# Nanobody mutants against UPF0102 protein DBX62_10245

The target is the bacterial UPF0102 protein DBX62_10245: MNNIERGKRGEYAALEYLLKQGYVYRDRNFRAAKCEIDLIVMDGDTLVFVEVKARHGSEYGTGREAVTAAKQRNIIKAAQIYAVNTGLIDNFIRFDVIEVDLDTLQVEHIIDAFRLN

Starting nanobody, numbered sequentially along the chain: EVQLLESGGGEVQPGGSLRLSCAASGFTFSSYFMSWYRQAPGKQREWVSVISLLGRTKYAESVKGRFTISRDNAKNTLYLQMSSLRAEDTAVYYCAKGLLFGGVRDADYWGQGTLVTVKP

Predicted structure:
Amino acid sequence: MNNIERGKRGEYAALEYLLKQGYVYRDRNFRAAKCEIDLIVMDGDTLVFVEVKARHGSEYGTGREAVTAAKQRNIIKAAQIYAVNTGLIDNFIRFDVIEVDLDTLQVEHIIDAFRLN
Amino acid sequence: EVQLLESGGGEVQPGGSLRLSCAASGFTFSSYFMSWYRQAPGKQREWVSVISLLGRTKYAESVKGRFTISRDNAKNTLYLQMSSLRAEDTAVYYCAKGLLFGGVRDADYWGQGTLVTVKP
């Protein structure tokens, strides 16, 4: 495995996890509104926009950093552009965070991590 | 300018039913997801249900199977049919206007509310 593939391992692990959970793939690395949405999947009729955070090792005794308010706003704008571009304006939407341990490729899935407002 | 006027609250026995209405004006009702929230005394406002433009629905687990949200776009009216009411359903119920982009628990305006009291 080369270094470029190691740089993408976090996203691949997250997508593999989601597919195993029964999510349906729609898109990845969607760029709009000065940000990138890492993964876009369906959970039934809900359109799910996923932020993937890769980290090394356990963070025992350290706080976990949330997606910043500024990044949340940009992800929301990009999601709106995606929904308009694809005509998916009547679906419910959700914003999830997936944390991937780069050493073990273990996944923590935080469903509904932030909201539109 | 946005106005949401809830009605239909009142006192009811446990196991009873009520239908709440919300008359909307000052915006294009049919273009927005609409929702119900409630706030019990001393508690935070909590989401109850949401309905999409074309009638897709979601419910809080505590009300699933007992409450039904609906909308009449021709009358600019949102409804909440409540059945099998319990004491813990006692709250002020709020109609809420969603965003154009349909988050389940996102609202940008709500009305003044209507009180539902389920007698002990």

All structures here are computed, and the effect of each swap is inferred from a prediction of the interface, not measured.

1. R56L, in CDR2, is predicted to destabilize the complex. In the parent sequence, binder Arg56 forms salt bridges with target Asp45 and Asp90 and rests against target Phe92. Leucine offers these acids no charge, a likely cause of the loss, though the mutant cannot be placed reliably on the target.

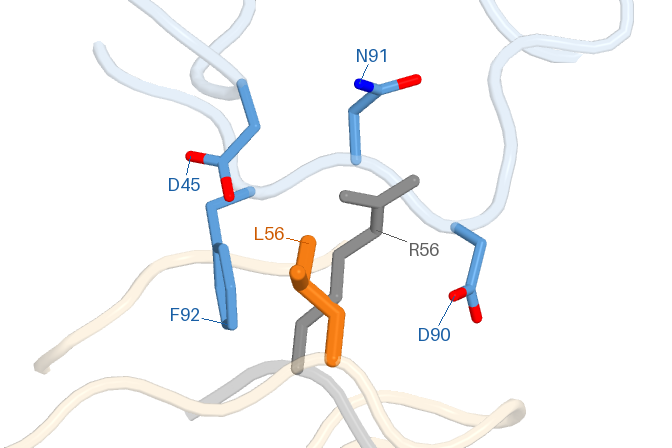
R56L near target Asp45, Asp90 and Phe92, with the old side chain in gray, the new in orange and target residues in blue. Each close-up shows one of several predicted models, with close polar atoms joined by dashes; the text counts only contacts that most of the models share.

2. With K58G, also in CDR2, predicted affinity decreases. Binder Lys58 lies against target Phe92. Glycine removes that side chain and makes the backbone more flexible. Either could matter, but the mutant's position is too uncertain to tell.

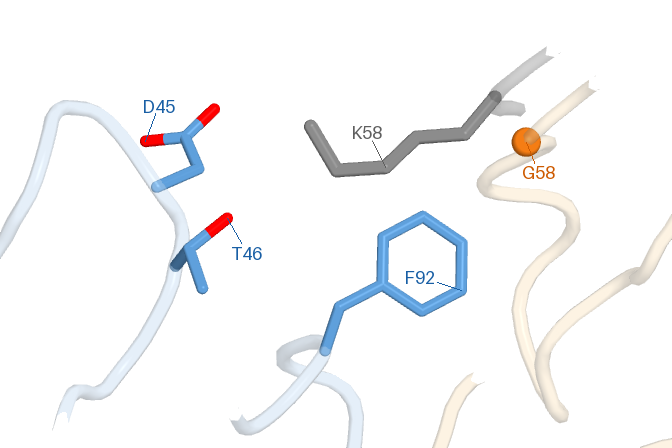
K58G beside target Asp45, Thr46 and Phe92.

3. R56H is predicted to diminish binding. Histidine is shorter than arginine and mostly neutral, so it is probably a poor partner for target Asp45 and Asp90. No dependable bound structure emerges.

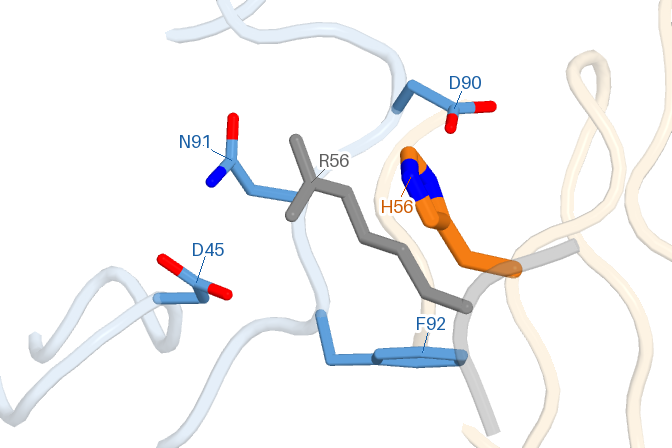
R56H with target Asp45, Asp90, Asn91 and Phe92.

4. The CDR2 swap L53N is predicted to be harmful. Binder Leu53 hydrogen-bonds to target Asp90 through its backbone, which asparagine could also do in principle. The mutant's placement is uncertain, and the contacts do not explain the loss.

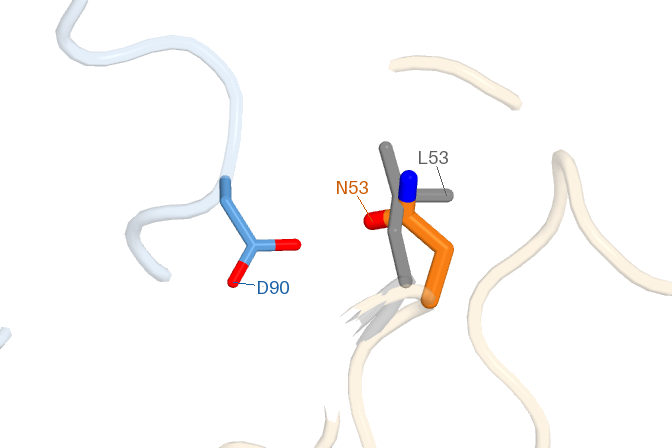
L53N next to target Asp90.

5. R56K leaves predicted binding essentially unchanged. Lysine still leans on target Phe92 but lacks arginine's salt bridges, and binder Phe101 loses touch with target Ala79. Set beside leucine and histidine, this suggests that a long, positive side chain matters more than the exact ion pairs. The parent sequence keeps Arg56.

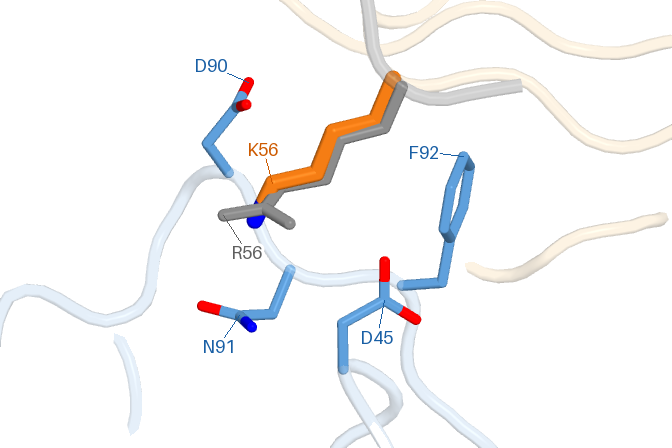
R56K among target Asp45, Asp90, Asn91 and Phe92.

6. Predicted binding is reduced by S52R, in CDR2. The small binder Ser52 hydrogen-bonds to target Asp90. Arginine has a suitable charge but may be too large for the space, and the mutant has no clear binding mode.

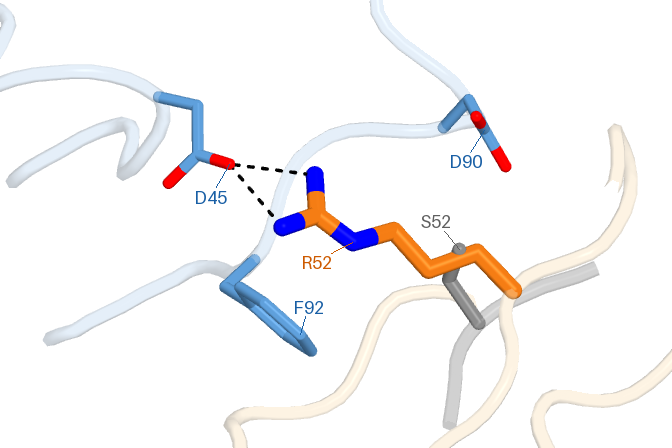
S52R near target Asp45, Asp90 and Phe92.

7. D106E, in CDR3, is predicted to be harmless but brings no gain. Binder Asp106 touches target Leu116 and hydrogen-bonds to its backbone. The longer glutamate gives up that bond and lies along target Arg115 and Leu116, while binder Lys58 gains a hydrogen bond to target Thr46. These changes appear to cancel, and Asp106 stays.

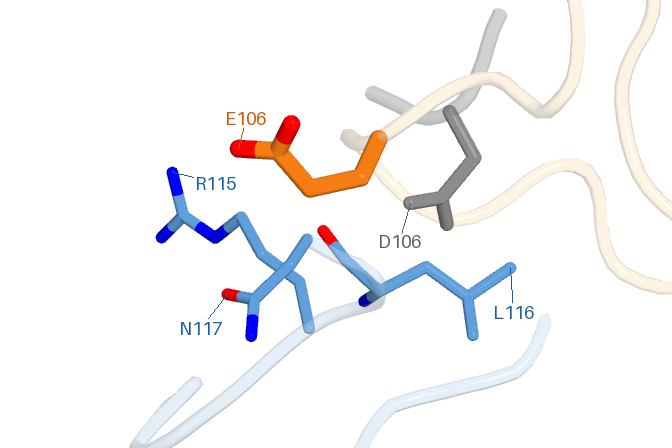
D106E alongside target Arg115, Leu116 and Asn117.

8. F101W, in CDR3, is predicted to stabilize the complex. Binder Phe101 sits against Ala79, Gln80 and Ala83 in the target's helical region and Ile93 on a target strand. Tryptophan keeps these contacts and also reaches target Ile89 and Leu116, so its larger ring probably fills this mostly nonpolar patch better. Binder Ser52 and Arg56 also settle against target Phe92 and Asn91, respectively. This mutant becomes the parent sequence.

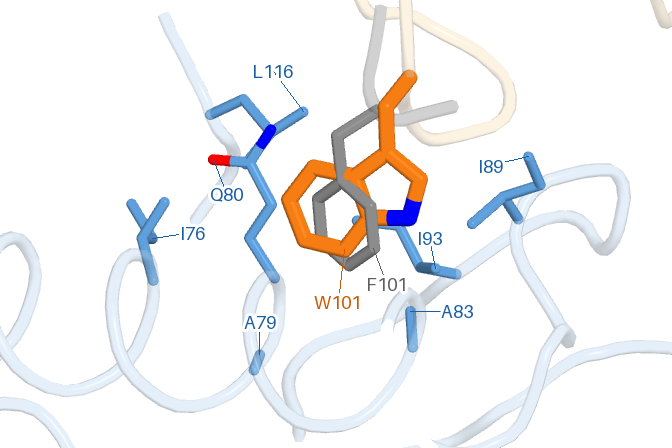
F101W with target Ala79, Gln80, Ala83, Ile89, Ile93 and Leu116.

9. Predicted affinity decreases sharply with S52D. Binder Ser52 now touches target Phe92 as well as bonding to target Asp90. Aspartate would put one negative charge beside another, so repulsion is plausible, although the mutant's structure is unreliable.

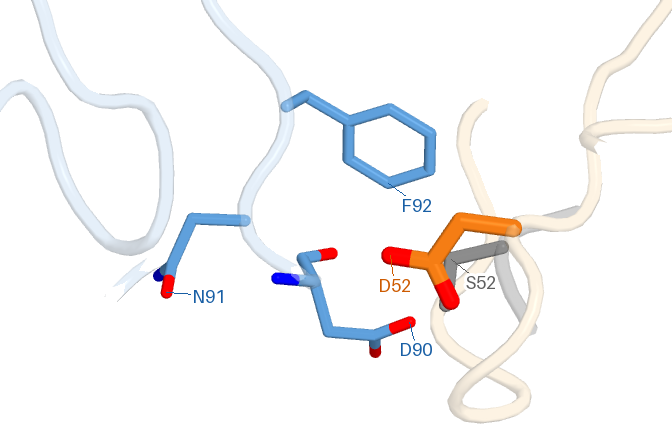
S52D overlaid on the parent's pose, with target Asp90, Asn91 and Phe92.

10. F33W, in CDR1, is predicted to be very harmful. Binder Phe33 fits against target Asp90 and Phe92. The bigger ring may crowd this part of the interface, but there is no trustworthy bound arrangement to confirm it.

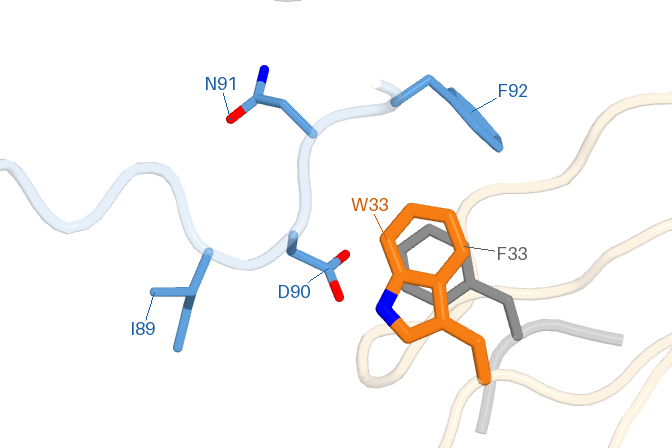
F33W near target Ile89, Asp90, Asn91 and Phe92.

11. With W101Y, predicted binding is reduced. Tyrosine touches only target Val84 and Ile89, giving up most of the patch that tryptophan covers. Binder Arg56 also loses its contact with target Asn91, and binder Lys58 a salt bridge it has formed with target Asp45. A smaller, more polar ring seems less suited to this site.

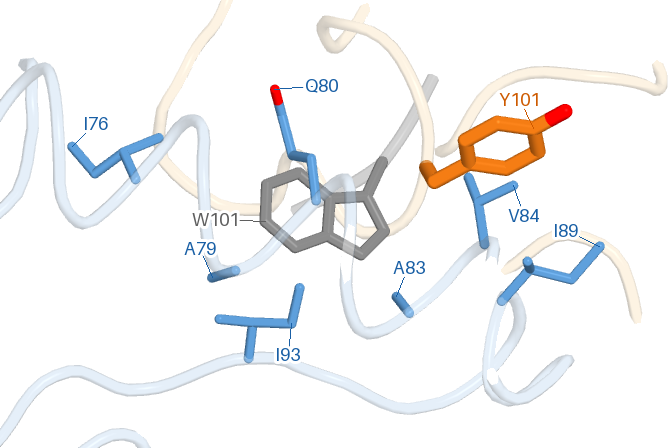
W101Y with target Ala79, Gln80, Ala83, Val84, Ile89 and Ile93.

12. S52T is predicted to diminish binding. Threonine retains both the hydrogen bond to target Asp90 and the contact with target Phe92, but binder Arg56 no longer rests on target Asn91. Even an extra methyl group may be enough to disturb the neighboring side chains.

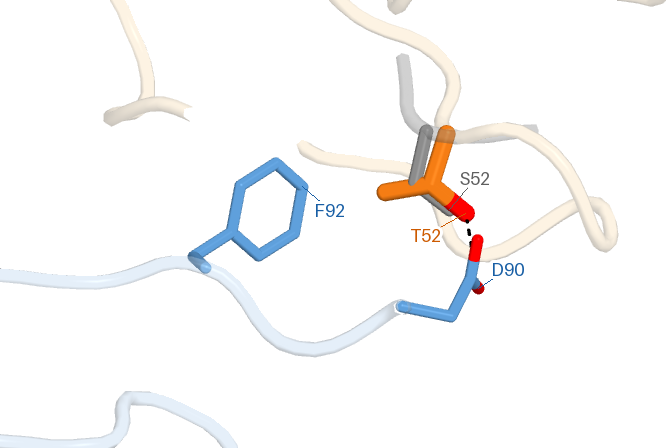
S52T beside target Asp90 and Phe92.

13. Predicted binding is about the same after L99R, in CDR3. Leucine's contact with target Leu116 gives way to a hydrogen bond from arginine to target Asn117. Losses elsewhere may offset the new bond: binder Ser52 and Arg56 stop pressing on target Phe92 and Asn91, and binder Lys58 loses its salt bridge to target Asp45. Leu99 is retained.

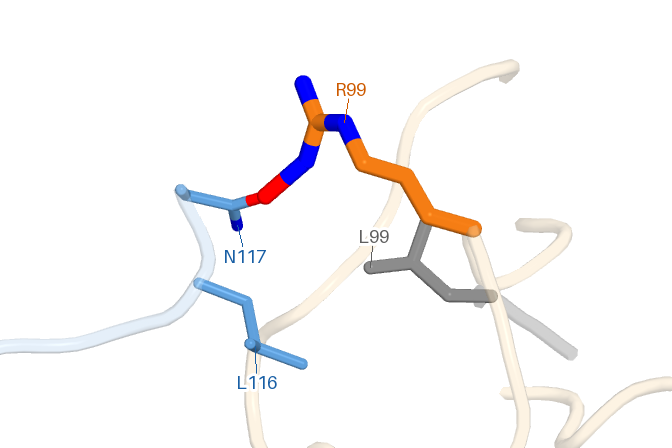
L99R next to target Leu116 and Asn117.

14. S52Y is predicted to destabilize the complex severely. An aromatic ring probably cannot fit where serine meets target Asp90 and Phe92. That reading rests on size, since the mutant's position on the target is unresolved.

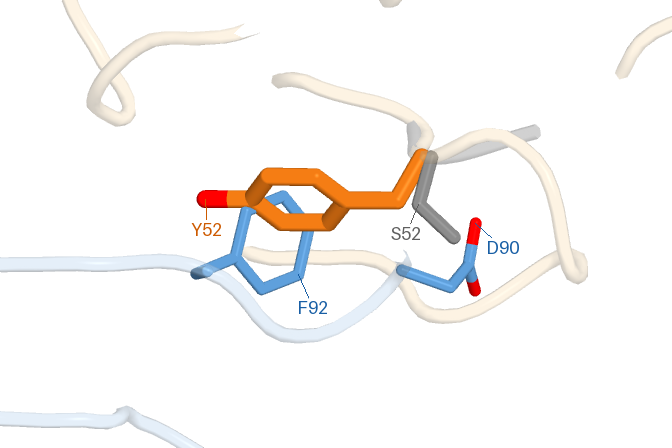
S52Y overlaid on the parent's pose, with target Asp90 and Phe92.

15. When S52R is made in the parent sequence carrying Trp101, predicted affinity decreases greatly. Again no reliable complex appears. Better packing in CDR3 does not seem to make up for a bulky residue facing target Asp90 and Phe92.

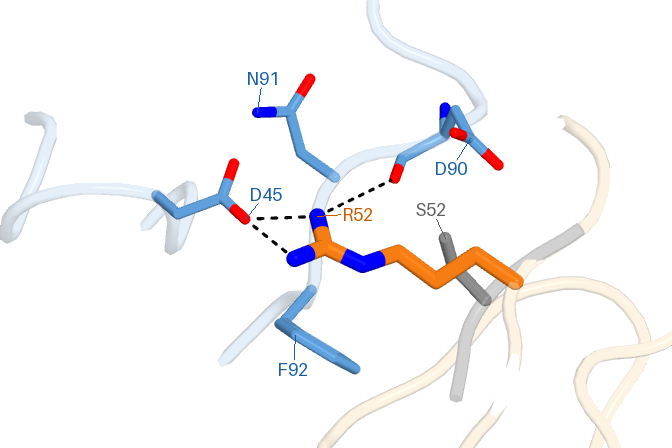
S52R among target Asp45, Asp90, Asn91 and Phe92.

16. L53R is predicted to boost binding strongly. Like leucine, arginine bonds to target Asp90 through its backbone. Binder Arg56 gains packing against that aspartate and a hydrogen bond to target Asn91, while a backbone bond to target Asn117 passes from binder Ala107 to Asp106. Extra positive charge near Asp90, which asparagine does not supply, may contribute. The swap joins the parent sequence.

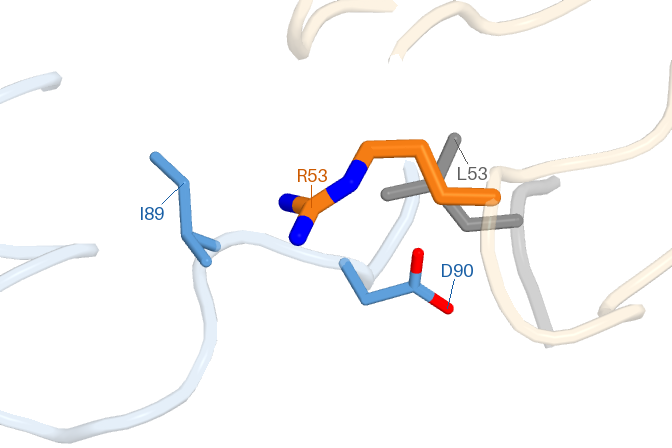
L53R near target Ile89 and Asp90.

17. W101Q is predicted to be harmful. Glutamine hydrogen-bonds to the backbone of target Leu88 and Asn91 and still touches Ile89 and Ile93, but leaves Ala79, Gln80 and Leu116. Binder Arg53 gains polar links to target Ile89 and Asp90, while binder Ser52 and Arg56 lose contacts. The new bonds apparently cannot replace tryptophan's broad nonpolar surface.

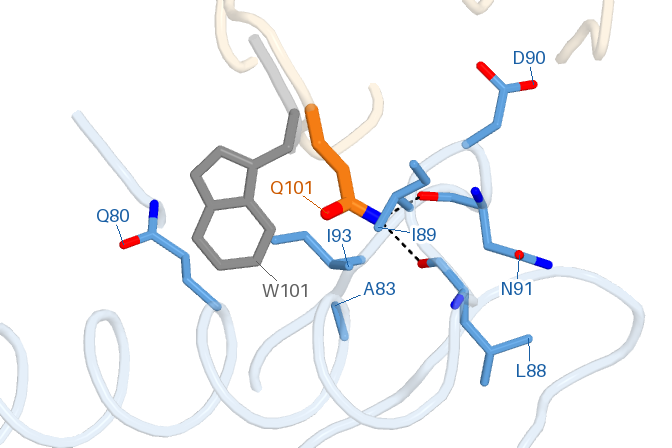
W101Q with target Gln80, Leu88, Ile89, Asn91 and Ile93.

18. For L54I, in CDR2, predicted affinity decreases. Isoleucine still touches target Asp90, but that aspartate loses its hydrogen bonds from binder Ser52 and the backbone at binder positions 53 and 54, along with its contact with binder Phe33. New links to it from binder Arg53 and Arg56 do not appear to compensate. Branching close to the backbone may distort the loop.

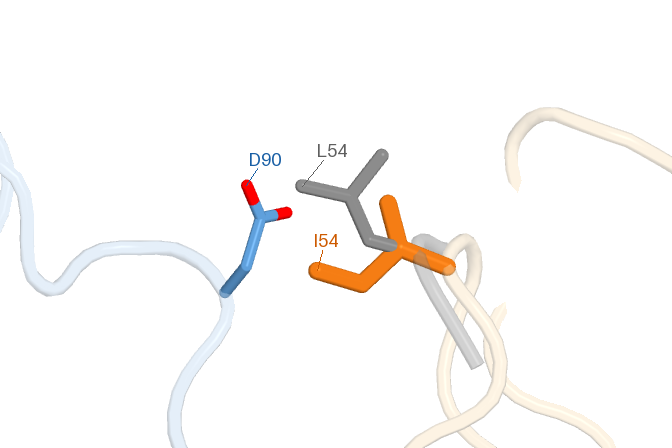
L54I beside target Asp90.

19. Predicted binding is improved by L100R, in CDR3. Neither leucine nor arginine makes a persistent contact with the target, so the contacts do not account for the gain. An effect on loop shape or overall charge is possible. The swap is kept.

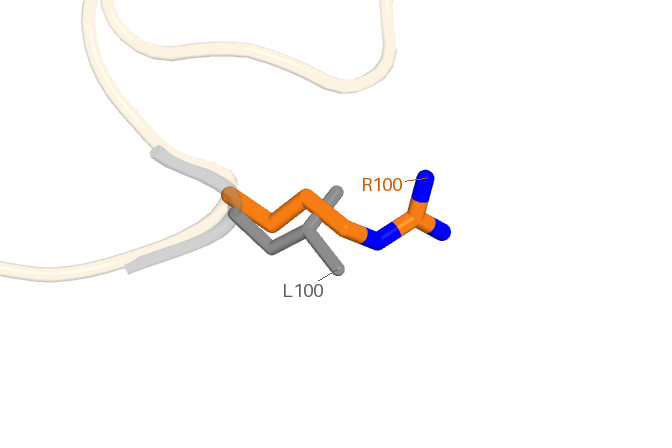
L100R, with no target residue close enough to be drawn.

The best design combines L53R, L100R and F101W, and its predicted binding is far better than that of the starting nanobody, with a confidently modelled interface: EVQLLESGGGEVQPGGSLRLSCAASGFTFSSYFMSWYRQAPGKQREWVSVISRLGRTKYAESVKGRFTISRDNAKNTLYLQMSSLRAEDTAVYYCAKGLRWGGVRDADYWGQGTLVTVKP

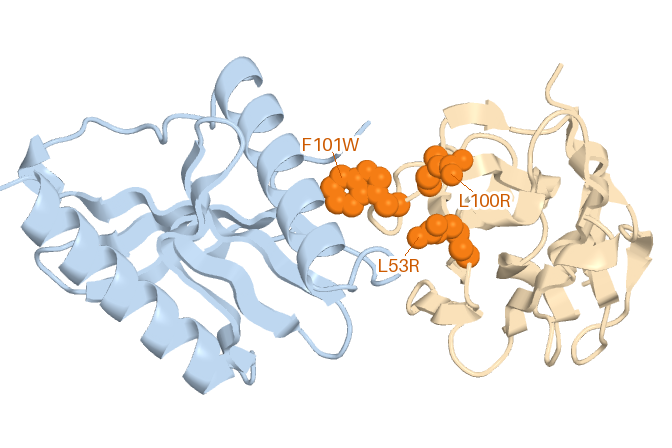
The final complex, with the target in pale blue, the binder in pale orange and the side chains that differ from the start as orange spheres.

The predictions favor a CDR2 that wraps target Asp90 in hydrogen bonds and places positive charge near it and target Asp45. On the binder, this means a small serine at 52, arginine at 53, leucine at 54, arginine or lysine at 56, and lysine at 58. Binder Phe33, Val50 and Val104 help cover target Phe92.

In CDR3, they favor a large aromatic residue at 101, with tryptophan the best tried, spanning target Ala79, Gln80, Ile89, Ile93 and Leu116. Binder Gly102 pairs backbone to backbone with target Ile93, and binder Leu99, Arg105 and Asp106 meet the end of the target chain, where positions 99 and 106 tolerate the swaps tried. Arginine is preferred to leucine at 100, for unclear reasons. The predictions argue against larger or acidic residues at 52, tryptophan at 33, asparagine at 53, isoleucine at 54, neutral residues at 56, glycine at 58 and smaller, more polar side chains at 101.